The target is an MbcA/ParS/Xre family antitoxin from Achromobacter, possibly just one domain of the full protein. The site is a mix of helix and loop, where an aromatic and aliphatic patch lies alongside acidic side chains and accessible backbone.

Target sequence: MPQPGPVAMSREYVVALYRGLRIVWLAELVFGDRDAARAWLDHPKVRLQGRAPLDTARTAREADLLERWLITIDEGNLI

Starting nanobody (VHH): QVQLVESGGGLVQPGGSLRLSCAASGIISSITRMGWYRQAPGKQRELVARSTSGGSTNYADSVKGRFTISRDNDKSTVYLQMNSLKPEDTAVYYCNIMSLGRRTGDVEQSWGQGTQVTVSS

In silico complex, binder last:
């Protein structure tokens, strides 16, 4: 691989970026509106101890929890 | 609080048509998704058709080509045009609306009381 530019792309960074993109895409599908999805993703949640969902999508465990939460919302089961 | 009123159900012969309406009242500007579900006796509730504010639509395979969801954004009303009705379409049809507060990021879903559709000769 050529030398990376100013920002090095580690495997961990790429995987974390992928998790974030997947969560954004899923939220857009669930809410059906890009602006609505961003509002949900960017606002603090009591369930996340005051963190916004997008800020928690960096670990595999938290991304899985967010996915399950979004699927629950999609199925009409609000929590 | 969003309140939903369904109408348009009834008794129809096989091959007939019905148009369901679901009118939403209350805080309407935050509605992002509207849809129709149905539940036949002894069965689980299933999605029939869904429309999003982004313009996408989804249909259950069993109704594709026969049912059409549409919405009137000015009236916050969603419609389900049901053509070529079959006895298997007999069920209570429920409207579902999802809304999201842009300031709060809070999601809310509302369900209507249901409207009976019976397809029988």
């Amino acid at each position: 691989m050529p030398q990376p530019g100013p920002v090095a792309m580690s495997r961990e960074y790429v995987v974390a970026l992928y998790r974030g993109l997947r969560i954004v895409w899923l939220a857009e599908l669930v809410f059906g509106d890009r602006d609505a999805a961003r509002a949900w993703l960017d606002h603090p949640k009591v369930r996340l101890q005051g963190r916004a969902p997008l800020d928690t999508a960096r670990t595999a465990r938290e991304a899985d929890l967010l996915e399950r939460w979004l699927i629950t919302i999609d199925e009409g089961n609000l929590i | 609080q969003v309140q939903l009123v369904e109408s348009g159900g009834g008794l129809v012969q096989p091959g007939g048509s019905l148009r369901l309406s679901c009118a939403a009242s209350g805080i309407i500007s935050s509605i992002t998704r509207m849809g129709w579900y149905r539940q036949a006796p002894g069965k689980q509730r299933e999605l029939v058709a869904r429309s999003t504010s982004g313009g996408s639509t989804n249909y259950a395979d069993s109704v594709k080509g026969r049912f059409t969801i549409s919405r009137d954004n000015d009236k916050s009303t969603v419609y389900l045009q049901m053509n070529s009705l079959k006895p298997e379409d007999t069920a209570v049809y429920y409207c579902n609306i999802m809304s999201l507060g842009r300031r709060t990021g809070d999601v809310e879903q509302s369900w209507g009381q249901g409207t009976q559709v019976t397809v029988s000769s």

All structures here were predicted, and every effect on binding was judged by computation rather than measured. Numbering runs sequentially along each chain, with no antibody scheme applied.

At the start, the binder's CDR1 and CDR2 met target residues V30 to A36 and D74, while CDR3 lay across target F31, W40 and I73 and reached the H43 to K45 loop. Each variant was made from the best design up to that point, which I'll call the parent.

Here's my read on G105L with V107L, both in CDR3: probably a large loss in affinity. Binder G105 had made a backbone hydrogen bond to target K45, and V107 had rested against target F31, I73 and L78. The variant could not be placed reliably. A longer side chain at 107 may have crowded that patch, but neither mutation was tested alone.

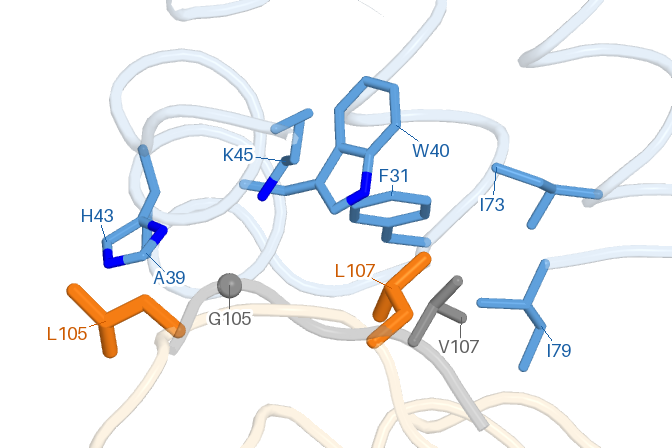
G105L and V107L near target F31, W40, K45 and I73, with old side chains gray, new ones orange and target residues blue. Throughout, dashed lines are the polar contacts of just the one model drawn; the text follows the consensus of the predictions, so the two can differ.

Given Q109H in CDR3, the model expected essentially unaltered binding. Histidine kept the glutamine's hydrogen bond to the backbone of target I73 and added contact with target G76. Either side chain can donate that bond, which may be why the swap mattered so little. Q109 stayed.

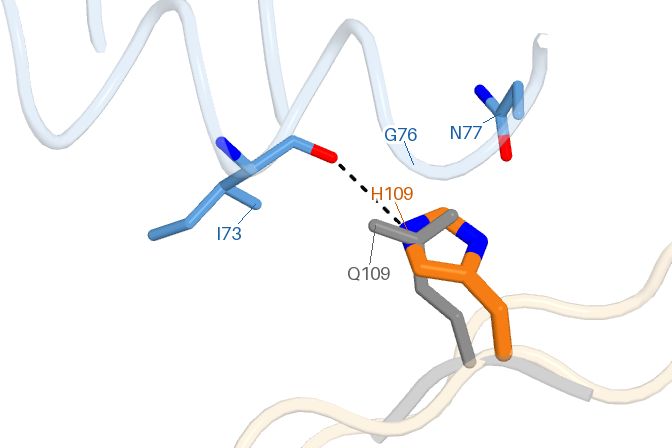
Q109H beside target I73, G76 and N77.

The predicted consequence of R103A in CDR3 was preserved binding. This residue bonded to target H43 through its own backbone, and alanine did the same, so the arginine side chain looked dispensable. With nothing gained, the parent was retained.

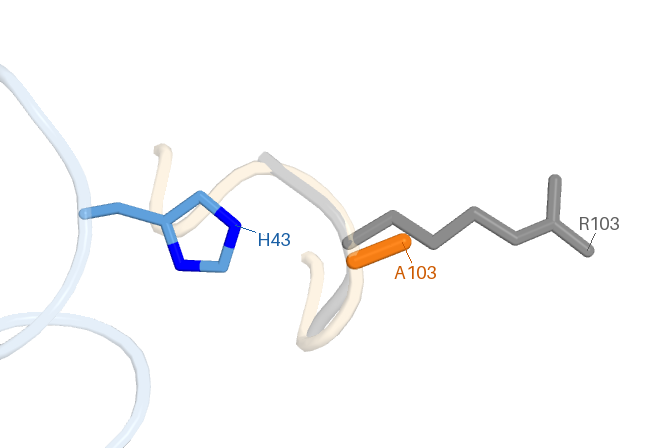
R103A beside target H43.

Binding after T32M in CDR1 was tentatively reduced. The threonine had hydrogen-bonded to the backbone of target F31 and sat against target A36, whereas the variant had no dependable pose. Methionine is longer and has no hydroxyl, so it plausibly suited this close polar contact poorly.

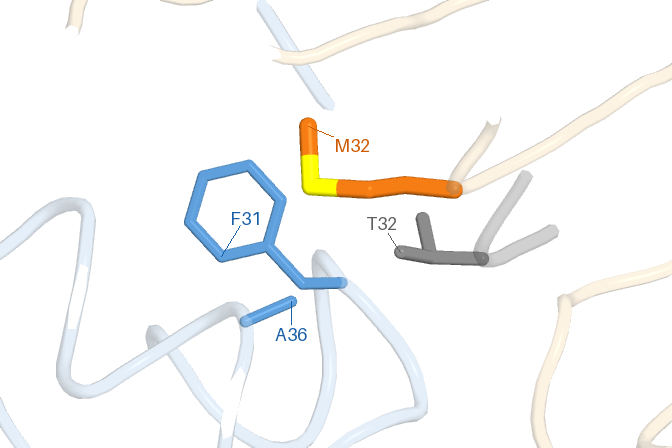
T32M near target F31 and A36.

The CDR3 variant carrying M98P and R103L was predicted to engage the target far less strongly than the parent did. Binder M98 had covered target F31 and I73, and R103 had bonded to target H43. No convincing complex emerged. I suspect the proline, which shortens the side chain and constrains the backbone, though the pairing leaves that unproven.

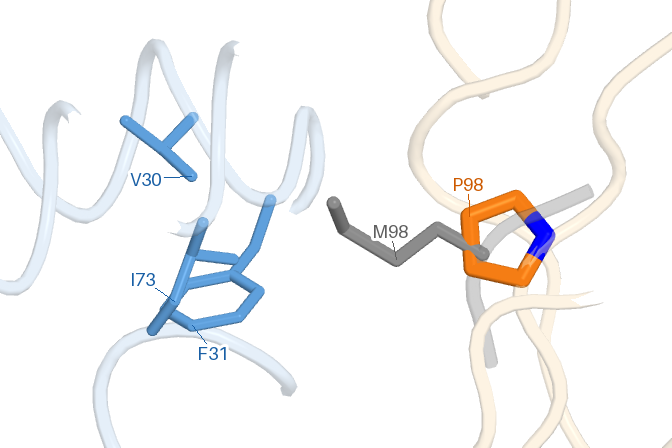
M98P, with the variant laid onto the earlier design's pose, near target V30, F31 and I73.

For S30R in CDR1, my read was a probable loss in affinity. The serine had no steady target contact, yet with arginine the whole pose became uncertain. The contacts don't explain this one.

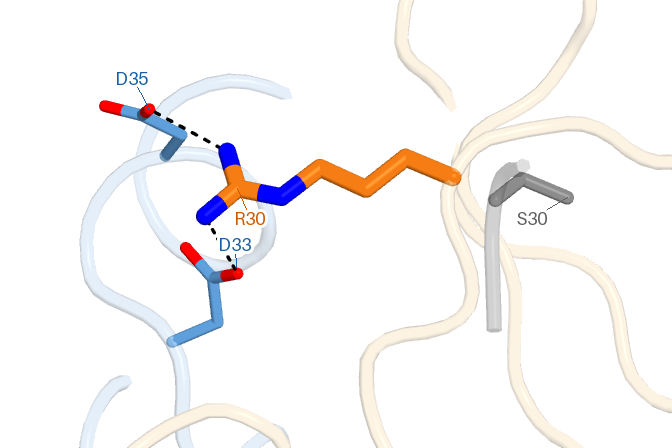
S30R near target D33 and D35.

With G105Y, the model expected improved binding. Tyrosine kept the backbone bond to target K45 and laid its ring against target A39 and H43, while binder Q109 picked up contact with target L78. The likely benefit was covering surface that glycine left bare. This became the parent.

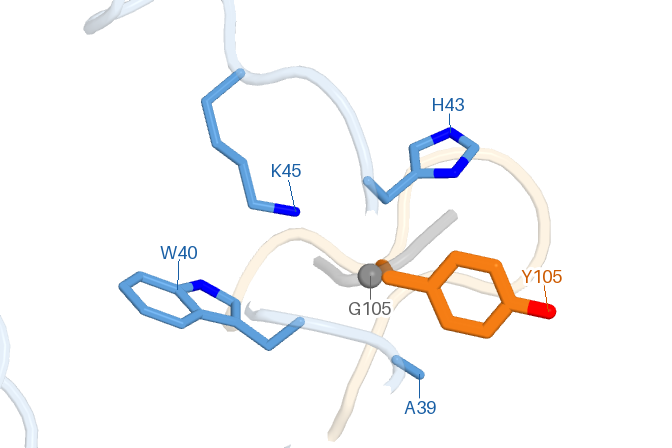
G105Y among target A39, W40, H43 and K45.

R33N in CDR1 came out with weakened predicted binding. Arginine had formed a salt bridge with target D74 and hydrogen bonds to the backbones of target V30 and D74. The shorter, neutral asparagine kept only the V30 bond, and binder S53 also lost its bond to target D33. A new contact between binder Y37 and target G76 apparently could not compensate.

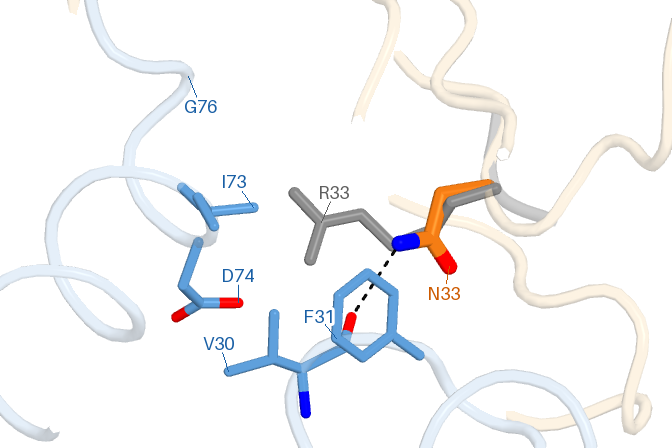
R33N near target V30, F31 and D74.

After Y105M, modelled binding was about unchanged. Methionine reproduced the contacts with target A39, H43 and K45, although binder Q109 let go of target L78. That suggested the position needed a sizeable, largely nonpolar side chain, not necessarily a ring. Y105 was kept.

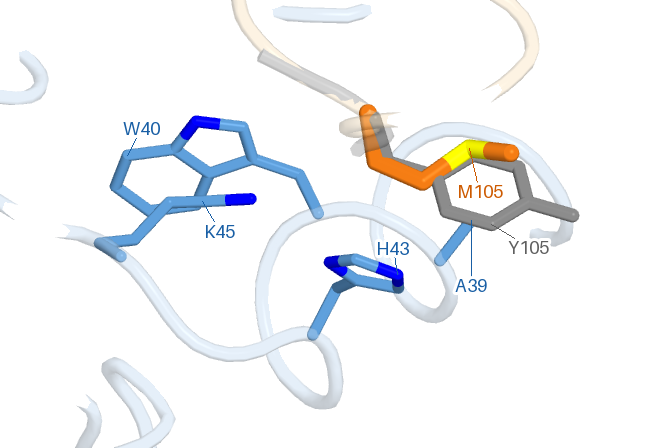
Y105M among target A39, W40, H43 and K45.

The variant combining S53R in CDR2 with R103A was predicted to bind about as strongly as the parent. Serine's hydrogen bond to target D33 became a salt bridge with added packing, while binder residue 103 lost its steady contact with target H43. The effects may have cancelled, or an exposed salt bridge may have been worth little. Neither mutation was carried forward.

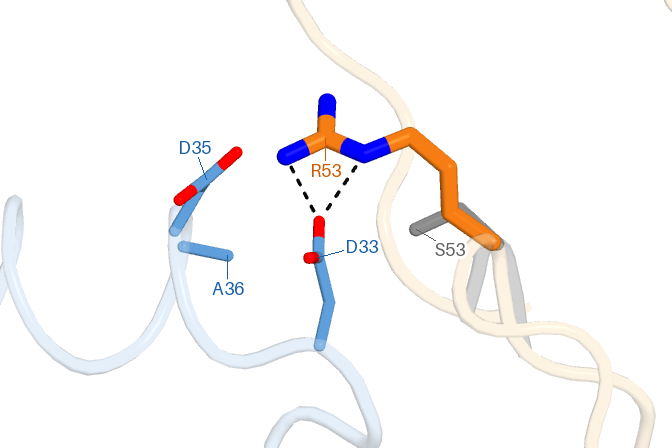
S53R near target D33, D35 and A36.

My read on T104I in CDR3 was that it probably cost affinity. Both residues made a backbone bond to target K45, and isoleucine added contact with target H43, so the contacts alone don't account for the drop. Perhaps the loop preferred a polar residue here.

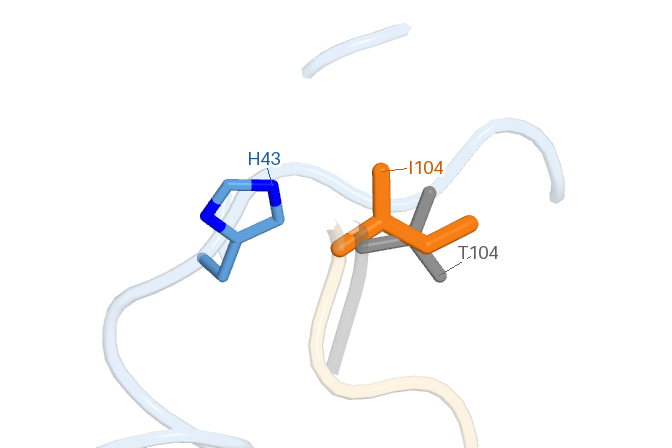
T104I beside target H43.

Given R50N in CDR2 plus L100E in CDR3, the model expected greatly diminished binding. Binder R50 had held target D74 by a salt bridge and a bond to its backbone, and L100 had leaned on target A36. The variant found no reliable placement. Removing a charge pair and putting a carboxylate by a hydrophobic patch could each have hurt, and their effects could not be separated.

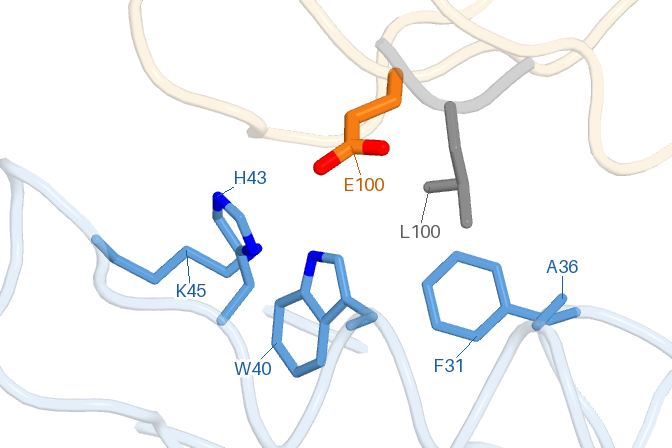
L100E near target F31, A36 and W40.

The computed consequence of S30N in CDR1 with D106E in CDR3 was strengthened binding. Binder position 30 still made no steady contact. Aspartate 106 had only grazed target K45, but glutamate, one methylene longer, lay along it and hydrogen-bonded to the backbone of target V46. That extra reach was the more visible explanation, though it was never isolated. Both mutations entered the parent.

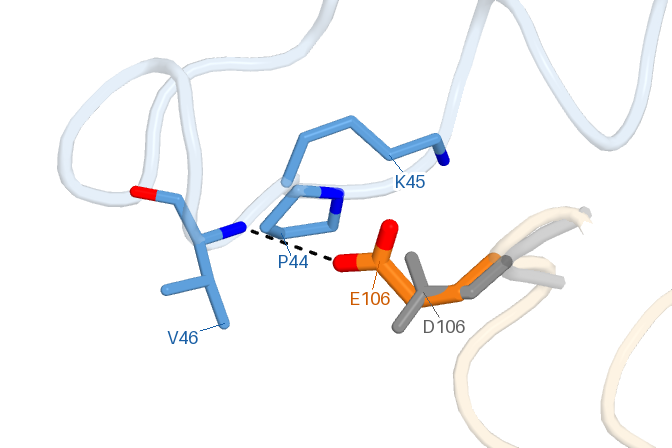
D106E beside target P44, K45 and V46.

Predicted binding after R33I was sharply reduced. Isoleucine merely brushed target V30 and F31, giving up arginine's backbone bonds, its F31 packing and its salt bridge to target D74. Binder S53, M98 and Q109 lost contacts too, despite gains at Y37 and R50. Taken with R33N, this pointed to a need for both length and positive charge.

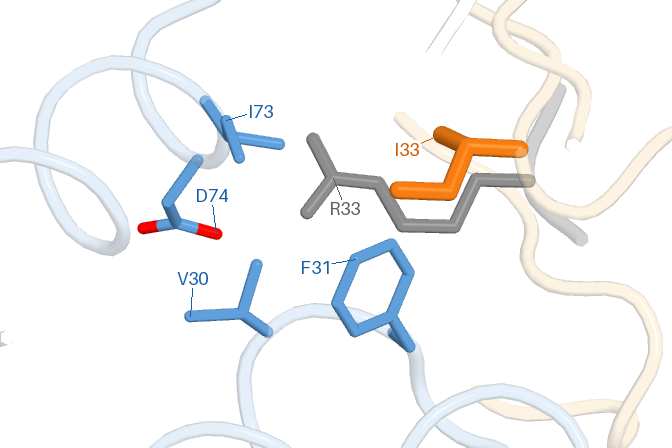
R33I near target V30, F31 and D74.

The G101L variant, mutated in CDR3, engaged the target about as strongly as the parent in the model. Neither residue touched the target steadily. Binder M98 gained contact with target I73, while Y105 lost its bond to target K45 and V107 its contact with target W40. It looked like a minor reshuffle, and glycine stayed.

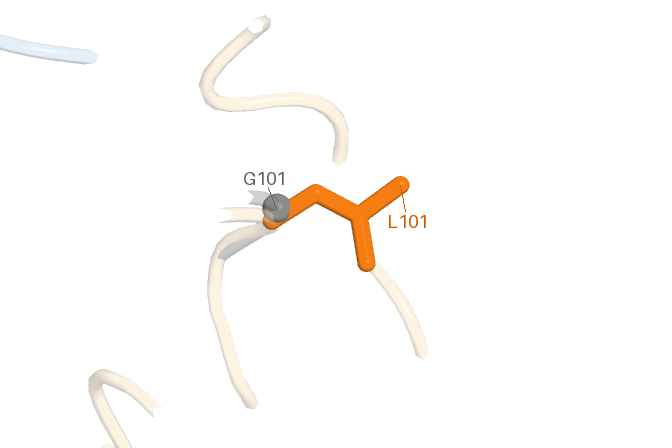
G101L, with no target residue close enough to be drawn.

I read S53Y with Y105N as a probable large loss in affinity. The parent used these positions to bond to target D33 and K45 and to cover target A39 and H43, and the variant had no trustworthy pose. Asparagine would offer less nonpolar surface than tyrosine or methionine at 105, but the ring at 53 could also have been responsible.

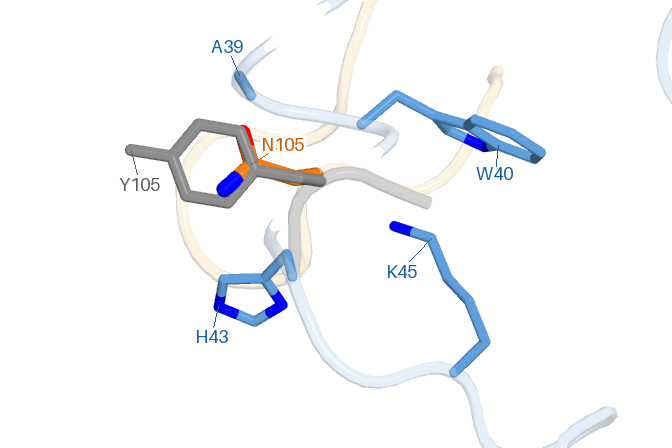
Y105N among target A39, W40, H43 and K45.

For M98I, the model expected diminished binding. Methionine had pressed against target F31, whereas isoleucine hardly reached F31 or I73. Binder R33 also lost its F31 contact, and Q109 its bond to target I73. Hydrophobicity alone seemed insufficient, with methionine's long, flexible chain fitting better than a branched one.

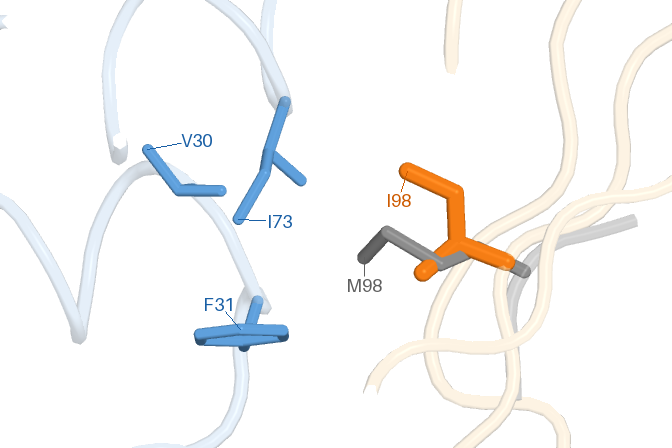
M98I near target V30, F31 and I73.

S56I in CDR2 resulted in strengthened predicted binding. Serine had made no steady contact, while isoleucine settled against target G32. Glycine leaves its backbone exposed, so a nonpolar side chain could plausibly lie close against it. I56 joined the parent.

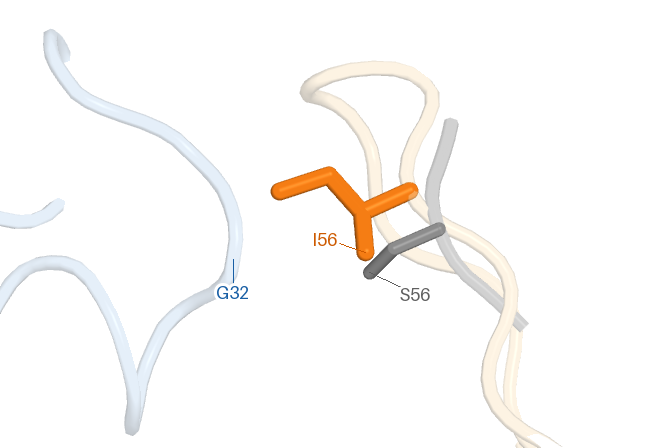
S56I beside target G32.

Binding after S53D was tentatively reduced. The hydrogen bond to target D33 disappeared, as did the backbone-to-backbone bond between binder G54 and target G32. Repulsion between the two aspartates was the likely cause, consistent with serine and arginine both having engaged D33.

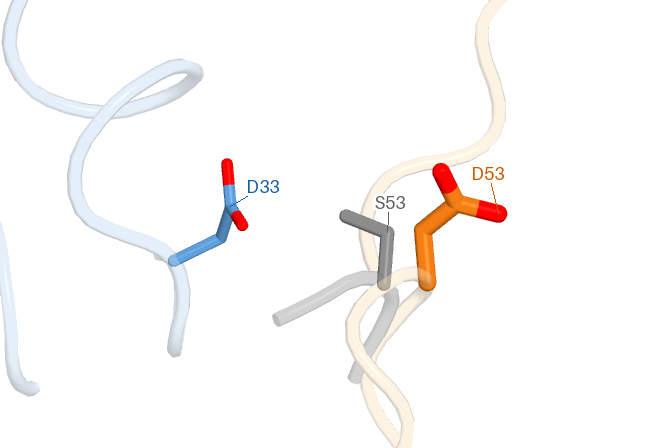
S53D near target D33.

The best design overall carried S30N, S56I, G105Y and D106E. It was predicted to bind far better than the start, although its modelled interface was only moderately confident. In that model, binder framework residues R45 and W111 also bonded to the backbones of target E75 and G76, respectively, and both touched target L78.

Final sequence: QVQLVESGGGLVQPGGSLRLSCAASGIISNITRMGWYRQAPGKQRELVARSTSGGITNYADSVKGRFTISRDNDKSTVYLQMNSLKPEDTAVYYCNIMSLGRRTYEVEQSWGQGTQVTVSS

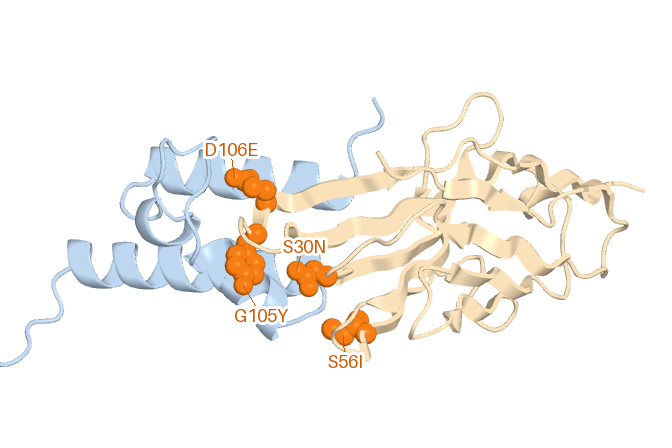
The whole final complex, with the target pale blue, the binder pale orange and side chains that differ from the start as orange spheres.

So what does this target want? The predictions favor a hydrophobic center, with binder M98, L100 and V107 over target F31 and its neighbors A36, W40 and I73, and a long, unbranched side chain at 98. Beside that, they favor R33 and R50 paired with target D74, with the clearest evidence for R33. Binder 32 suits a small residue such as threonine, 53 a hydrogen-bond donor for target D33, and 109 a donor for the backbone of target I73.

At the edges, the models favor tyrosine or methionine at binder 105 against target A39 and H43, isoleucine at 56 over target G32, and probably glutamate at 106 reaching target V46. Positions 101 and 103 appear tolerant. The predictions argue against replacing R33 with a shorter neutral residue, placing an acid opposite target D33, and using arginine at binder 30, methionine at 32, or isoleucine at 98 or 104.